# Minibinder substitutions against uracil phosphoribosyltransferase

The target is uracil phosphoribosyltransferase.

Target sequence: MVLQLRVYVPEHPLVKHWLAVARDQNTPSVLFKTAMTELGRWLTYEAARQWLPTLETSVKTPLAECAATFIDPSVPIAVVPILRAGLALLEGAQSLLPLASTYHLGLARNEETLEVSCYLNKLPASFDPATRVLILEPMLATGGSISMAMAEITGRGVDPTLIRLISVVAAPPALQKLSQNYPSLNIYTAIIDEGLNSGGYIVPGLGDAGDRAFGTY

Starting binder sequence: MKEVLKVADNVRILRKENGFLARILHDDGSKAYFVLLHPEGEPFDDALKARLRAQAAAIAEAEQ

Predicted starting complex, target first:
């Protein structure tokens, strides 16, 4: 079995386009939010490819019976936005996953201790083992928040191979941390950037995704 | 990220801030990246290069 962290960067003009809009410092908040919604949609599309559970059956068209593939409604799907920035990807993800339950996870880093704490946790006490989980986290910088989210989700019985993470920009420090602890996680990101600046921001990045999406400059 | 080793036409090793990635280019143009394992602080010498190439080759074989 593959024991190395896998990170996909989709080769798609729509992903590249909305990433460019999100990166541009002159993009106003309304258009930035639009870009994040579109990125959420198309990254979810890519992440779903071999992740969504299907069932094979037949349908009757007006002209004939034919084979058909449906998304299996008996298998639970969960979307976990990591607040606040993950909310910017949520609308797009939900547009493709209308049957999914949404479980918000609020995480904050203490600036003095650098510890990540959870101030909101809507995850159920346990998950059905077959549950597919999609985590939304636009910025994978140091990996602290996503590492806590993975511990919370896997601790509730989710198979790590059924977890998908979508992000907009990912930095190598986060990927290194995740590779040590969650090598079976599949990540879909619009880009892998060079690294972090001295303040812990991803470079070239796109700034603070939460502030830009929600107007809290 | 800087390409530092070629394993095959479609398999390259890139150096990142804290380590190395194998990049696999698929026929449809998509790219998959795999974090390569190595001891922290190890010099980029022939022994490390061989270890990185071996990991990347094994990953590429498994991806077929």
């Amino acid at each position: 079995m593959v024991l190395q962290l896998r990170v996909y960067v989709p080769e798609h003009p729509l992903v590249k386009h909305w990433l460019a809009v999100a990166r541009d410092q002159n993009t106003p908040s309304v258009l930035f939010k639009t870009a994040m919604t579109e990125l959420g949609r198309w990254l979810t599309y890519e992440a779903a490819r071999q992740w969504l559970p299907t069932l094979e059956t037949s349908v009757k068209t007006p002209l004939a019976e034919c084979a058909a593939t449906f998304i299996d409604p008996s298998v639970p799907i969960a979307v976990v936005p990591i607040l606040r920035a993950g909310l910017a990807l949520l609308e797009g993800a939900q547009s493709l996953l209308p049957l999914a339950s949404t479980y918000h996870l609020g995480l904050a880093r203490n600036e003095e201790t650098l510890e990540v704490s959870c101030y909101l946790n809507k995850l159920p006490a346990s998950f059905d083992p077959a549950t597919r989980v999609l985590i939304l986290e636009p910025m994978l910088a140091t990996g602290g928040s996503i590492s806590m989210a993975m511990a919370e989700i896997t601790g509730r019985g989710v198979d790590p191979t059924l977890i998908r993470l979508i992000s907009v920009v990912a930095a190598p420090p986060a990927l290194q941390k995740l590779s040590q602890n969650y090598p079976s996680l599949n990540i879909y990101t619009a880009i892998i950037d060079e690294g972090l600046n001295s303040g812990g921001y991803i470079v070239p990045g796109l700034g603070d995704a939460g502030d830009r999406a929600f107007g809290t400059y | 990220m800087k390409e530092v080793l070629k394993v095959a036409d479609n398999v390259r090793i890139l150096r990142k801030e804290n380590g190395f990635l194998a990049r696999i280019l698929h026929d449809d143009g998509s790219k998959a990246y795999f974090v390569l394992l190595h001891p922290e602080g190890e010099p980029f010498d022939d022994a490390l290069k061989a270890r990185l190439r071996a990991q990347a080759a094994a990953i590429a074989e498994a991806e077929q």

All structures here are computed models, and the binding outcomes drawn from them are predictions rather than measurements.

## Round 1: Pro39 to Asp

Binder loop residue Pro39 becomes Asp. The starting design, which is the initial baseline, has no reliable placement on the target, so the proline's contacts are unknown. The variant's predicted affinity sinks below the baseline's, and Pro39 stays. Aspartate adds charge and frees the backbone, but this variant cannot be placed either, so no contact explains the drop.

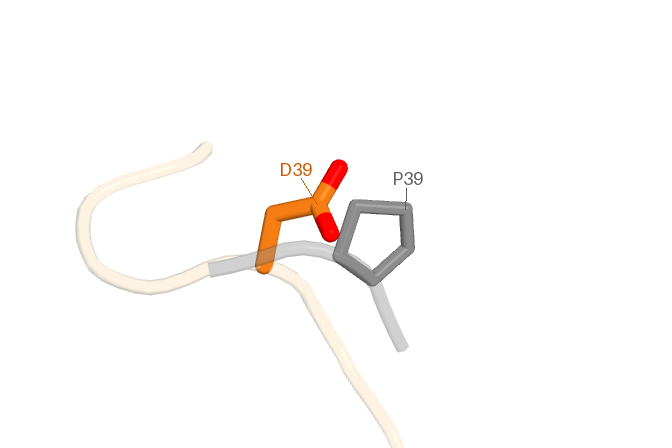
Pro39 to Asp, with the old side chain gray and the new one orange; target residues, blue in close-ups, are too distant to appear here. Throughout, dashed lines are the polar contacts of just the one model drawn; only those that persist from model to model count as bonds in the text.

## Round 2: Leu37 to Ser

Leu37, a binder loop residue with no assignable contacts, becomes a small, polar serine. Bottom line: predicted binding is essentially unaffected. The binder's position on the target remains uncertain, and the baseline keeps leucine.

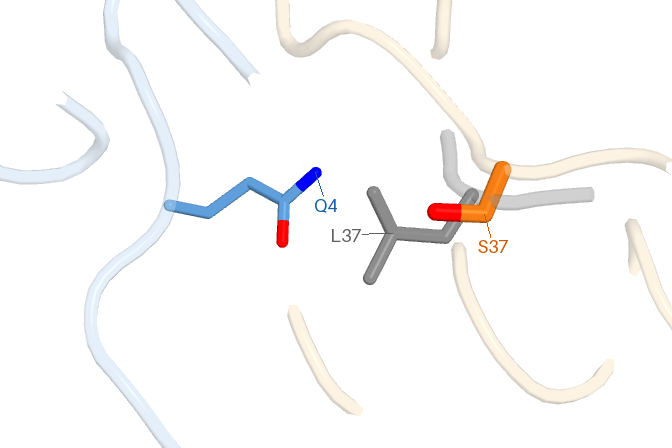
Leu37 to Ser, with target Gln4.

## Round 3: Ile59 to Thr

Ile59 in the binder's helix, whose target partners are likewise undefined, becomes Thr. The substitution is a predicted loss for binding and is dropped. Threonine keeps the branched shape but offers less nonpolar surface. Without a dependable complex for either design, it is unclear whether that is the cause.

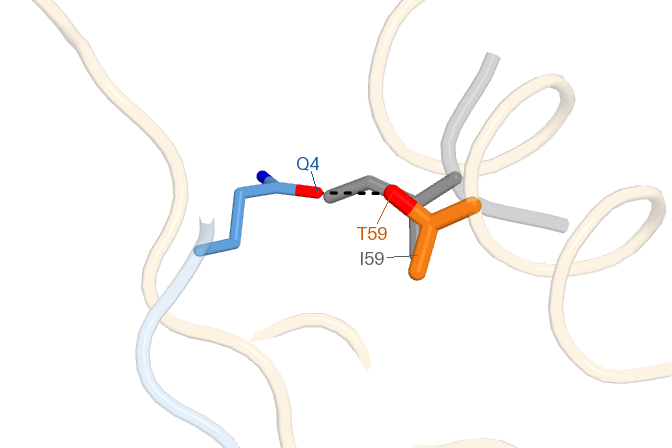
Ile59 to Thr, with target Gln4.

## Round 4: Tyr33 to Leu

Tyr33, on the binder's fourth strand, becomes Leu. What the tyrosine touches cannot be read from the baseline model. The binder carrying Leu33 is predicted to underperform the baseline, so tyrosine stays. Losing the aromatic ring may matter, though the variant's docking is too uncertain to show how.

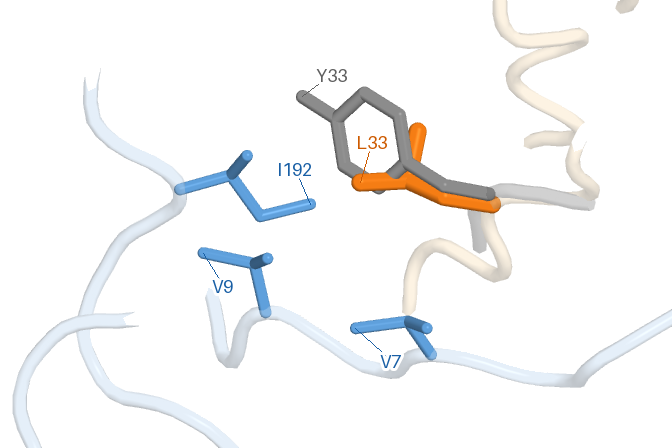
Tyr33 to Leu, with target Val7, Val9 and Ile192.

## Round 5: Lys16 to Tyr

Lys16, on the binder's second strand and without established contacts, becomes Tyr. This variant is predicted to bind more tightly than the baseline and takes its place.

The model now places the binder with confidence. Tyr16 rests against target Pro172 and hydrogen-bonds to target Gln176, both in a helical region. Tyrosine plausibly suits this patch because it offers a flat ring for the proline along with hydrogen-bonding ability for the glutamine, a combination that flexible lysine lacks.

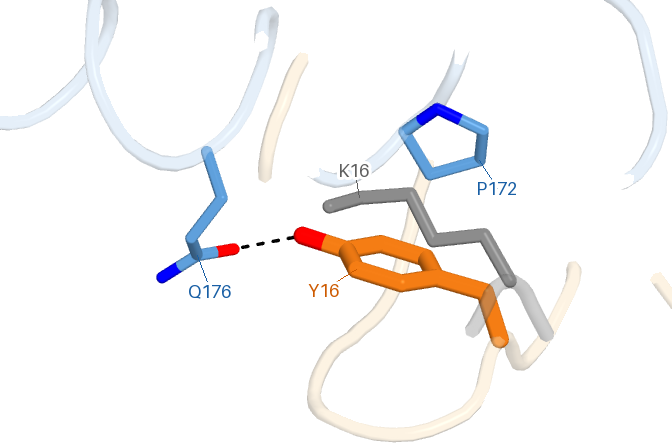
Lys16 to Tyr, with target Pro172 and Gln176.

## Round 6: Arg53 to Lys

Arg53, in the binder's helix, makes no lasting contact with the target and is changed to Lys. The variant's computed affinity stays about level with the baseline's. Lysine keeps the positive charge and is no more engaged with the target, which probably explains the result. Arg53 is retained.

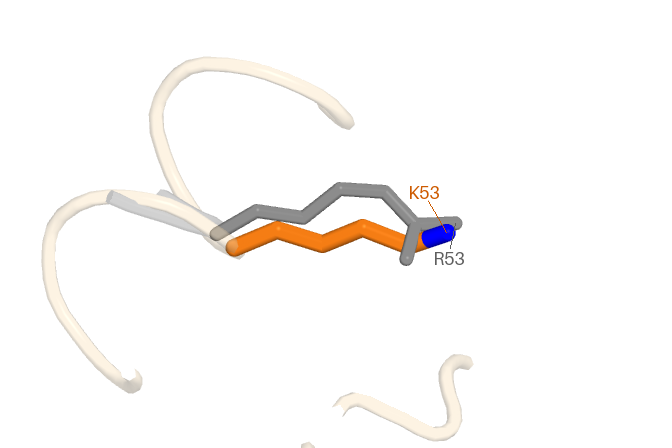
Arg53 to Lys, with no target residue near enough to draw.

## Round 7: Ala32 to Ser

Ala32, on the binder's fourth strand, only grazes target Arg6, Val7 and Tyr8. It becomes Ser. The bottom line is greatly improved predicted binding, and Ser32 joins the baseline.

Serine forms a hydrogen bond to target Arg6. The likely advantage is that its hydroxyl supplies a polar partner for the arginine while adding very little bulk beside the target strand.

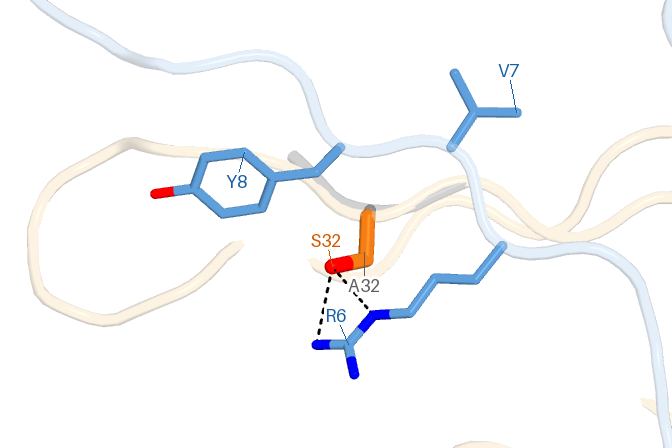
Ala32 to Ser, with target Arg6, Val7 and Tyr8.

## Round 8: Phe34 to Pro

Phe34, on the same binder strand, lies against target Gln4 and Arg6 and is replaced by Pro. This is a large loss for modelled binding, and Phe34 stays.

The binder no longer has a well-defined position on the target. Proline removes the aromatic ring and a backbone NH, and it fits poorly in strands, so it may disrupt both the packing and the strand itself.

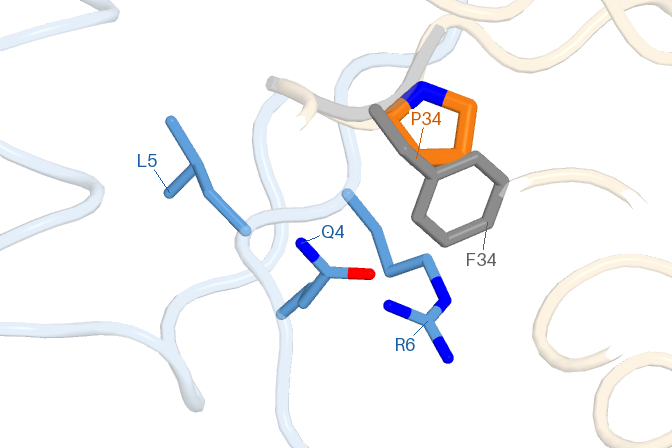
Phe34 to Pro, with target Gln4, Leu5 and Arg6.

## Round 9: Leu37 to Lys

Binder loop residue Leu37, which now brushes target Gln4, becomes Lys. The resulting binder is predicted to outperform the baseline, and the substitution is carried forward.

Lys37 makes no persistent target contact, so the contacts do not explain the gain. Serine was neutral here in an earlier background, which hints that lysine's charge or length matters more than simply removing leucine.

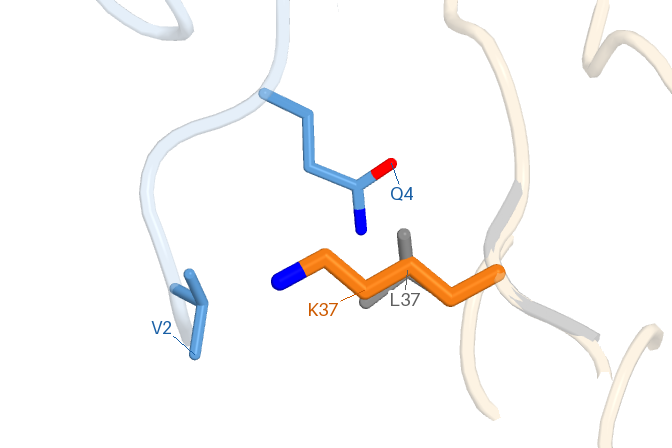
Leu37 to Lys, with target Val2 and Gln4.

## Round 10: Tyr33 to Phe

Binder Tyr33 shares a backbone hydrogen bond with target Val7 and sits against target Val9 and Ile192. It becomes Phe. The variant is expected to bind about as tightly as the baseline, which keeps tyrosine.

Phenylalanine preserves all these contacts. Together with the decline for leucine in round 4, this suggests that the nonpolar patch favors an aromatic ring and has little use for the hydroxyl.

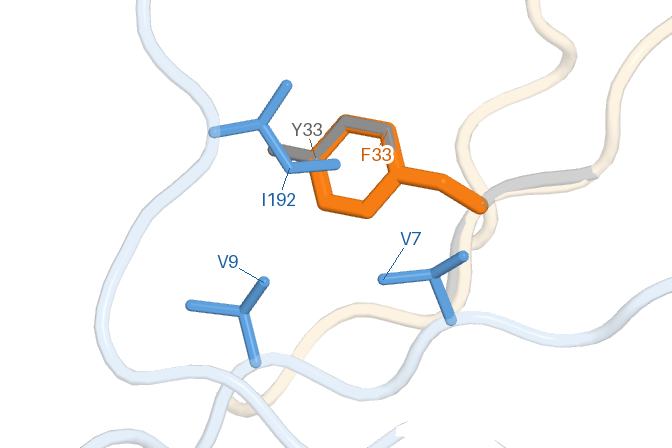
Tyr33 to Phe, with target Val7, Val9 and Ile192.

## Round 11: Phe34 to His

Binder Phe34, packed against target Gln4 and Arg6, becomes His. Predicted affinity falls far below the baseline's, and the substitution is discarded.

His34 still touches Arg6 and hydrogen-bonds to the backbone of target Leu5, but no longer packs against Gln4. Binder Ser32 gains contact with target Tyr8, while binder Ser30 loses its hydrogen bond to Tyr8 and its packing with target Tyr8 and Pro10. The smaller, more polar ring seems to shift how the strand sits, costing more than the new bond provides.

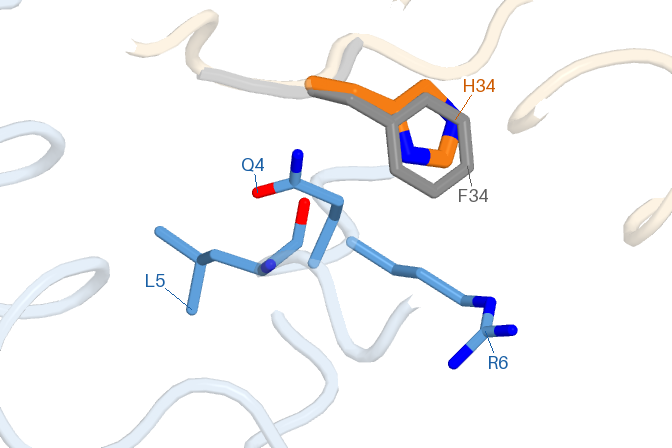
Phe34 to His, with target Gln4, Leu5 and Arg6.

## Round 12: Asn18 to Ser

Asn18, in a binder loop, makes only glancing contact with target Gln176 and becomes Ser. The net result is essentially unchanged predicted binding, so Asn18 remains.

Serine's contact with Gln176 is just as light, suggesting a peripheral position. Elsewhere, a salt bridge appears between binder Lys31 and target Glu11, without an evident overall benefit.

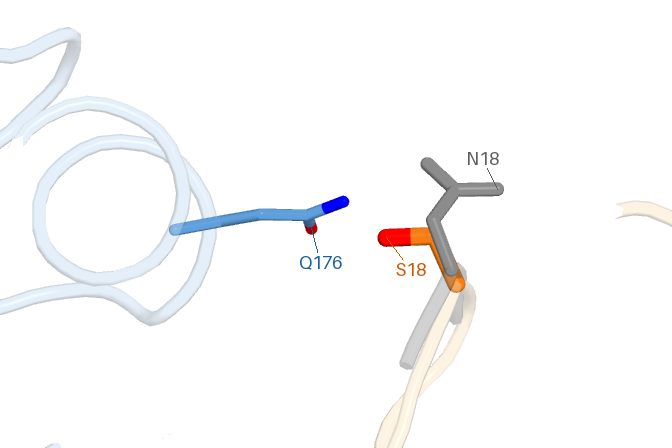
Asn18 to Ser, with target Gln176.

## Round 13: Phe34 to Tyr

Binder Phe34, the ring against target Gln4 and Arg6, becomes Tyr. The substitution is binding-neutral in the prediction and is not adopted.

Tyr34 keeps both packing contacts and adds a hydrogen bond to Arg6. Set beside proline and histidine, this suggests that a six-membered aromatic ring reaching both target residues matters more than an extra hydrogen bond.

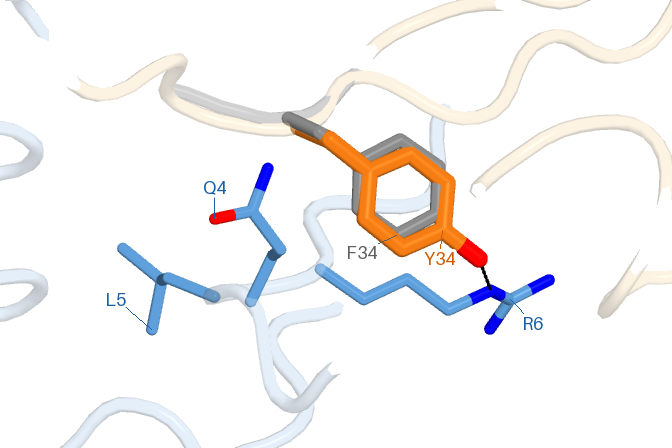
Phe34 to Tyr, with target Gln4, Leu5 and Arg6.

## Round 14: Ser32 to Gln

Binder Ser32, which both hydrogen-bonds to and packs against target Arg6 in the baseline, becomes Gln. With this substitution the binder is predicted to underperform the baseline, so serine stays.

Gln32 leans on target Tyr8 instead of Arg6, and binder Ser30 loses its hydrogen bond and packing with Tyr8. Polarity alone appears insufficient, as the longer side chain probably crowds Ser30 away from its partner.

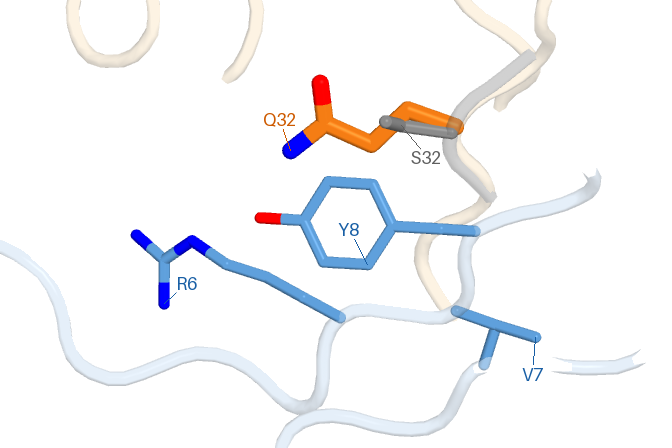
Ser32 to Gln, with target Arg6, Val7 and Tyr8.

## Round 15: Lys31 to Met

Lys31, on the binder's fourth strand, forms a backbone-to-backbone hydrogen bond with target Val9. It becomes Met. The variant is computed to bind less tightly than the baseline and is set aside.

The backbone bond survives, so that contact does not explain the loss. The positive charge may help near target Glu11, although the salt bridge seen in round 12 is not an established baseline contact.

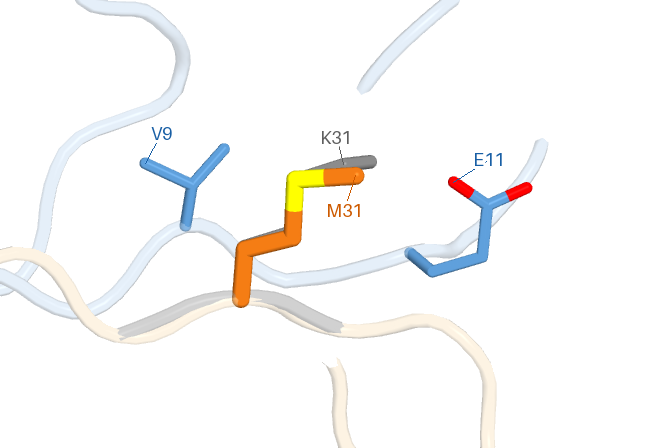
Lys31 to Met, with target Val9 and Glu11.

## Round 16: Ser32 to Lys

Binder Ser32, the hydrogen-bonding and packing partner of target Arg6, becomes Lys. The variant's modelled affinity drops below the baseline's, and Ser32 is kept.

Like glutamine, lysine trades Arg6 for target Tyr8, and binder Ser30 loses its hold on Tyr8. New packing between binder Glu63 and Arg6 does not compensate. Since a neutral and a charged side chain behave alike, length is a likelier cause than charge.

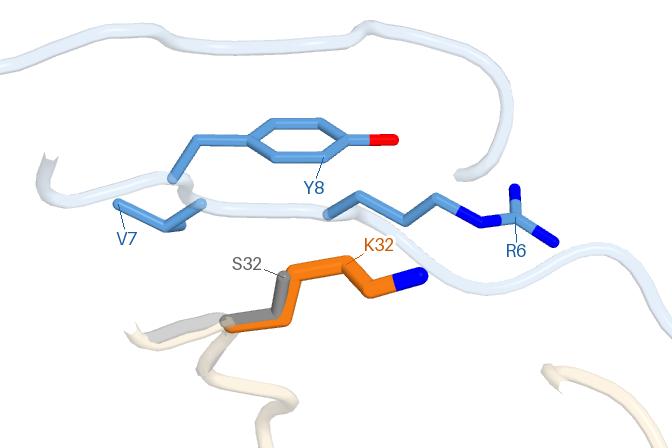
Ser32 to Lys, with target Arg6, Val7 and Tyr8.

## The best design

The best design is the baseline set in round 9, combining Lys16 to Tyr, Ala32 to Ser and Leu37 to Lys. It is predicted to bind far better than the starting design, and its interface is modelled with confidence.

Final binder sequence: MKEVLKVADNVRILRYENGFLARILHDDGSKSYFVLKHPEGEPFDDALKARLRAQAAAIAEAEQ

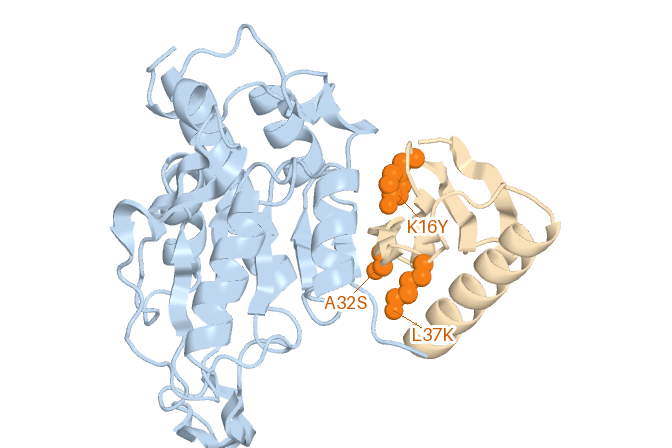
The final complex, with the target pale blue, the binder pale orange and the side chains that differ from the start as orange spheres.

## What this target wants from a binder

The predictions favor a binder strand paired with the target's Arg6 to Val9 strand, through backbone hydrogen bonds from binder Lys31 to Val9 and binder Tyr33 to Val7. Along the binder strand, they favor lysine over methionine at 31 and a small hydrogen-bonding serine at 32 for target Arg6. Either Phe or Tyr suits position 33, against target Val9 and Ile192, and position 34, against target Gln4 and Arg6.

Beyond the strand, the models favor binder Tyr16 against target Pro172 and Gln176, and binder Lys37 for reasons that remain unclear. Binder Ile59 meets target Gln4, and fared better than threonine in the starting design.

Other contacts are present but untested by substitution. Binder Met1 meets target Ile192 and Glu194, binder Ser30 meets target Tyr8 and Pro10, binder Val35 lies against target Leu175, Gln176 and Ser179, and binder Glu63 forms a salt bridge with target Arg6.

The predictions argue most strongly against proline or histidine at binder position 34. They also disfavor long side chains at 32 and, on evidence from the poorly placed starting design, leucine at 33 and aspartate at 39.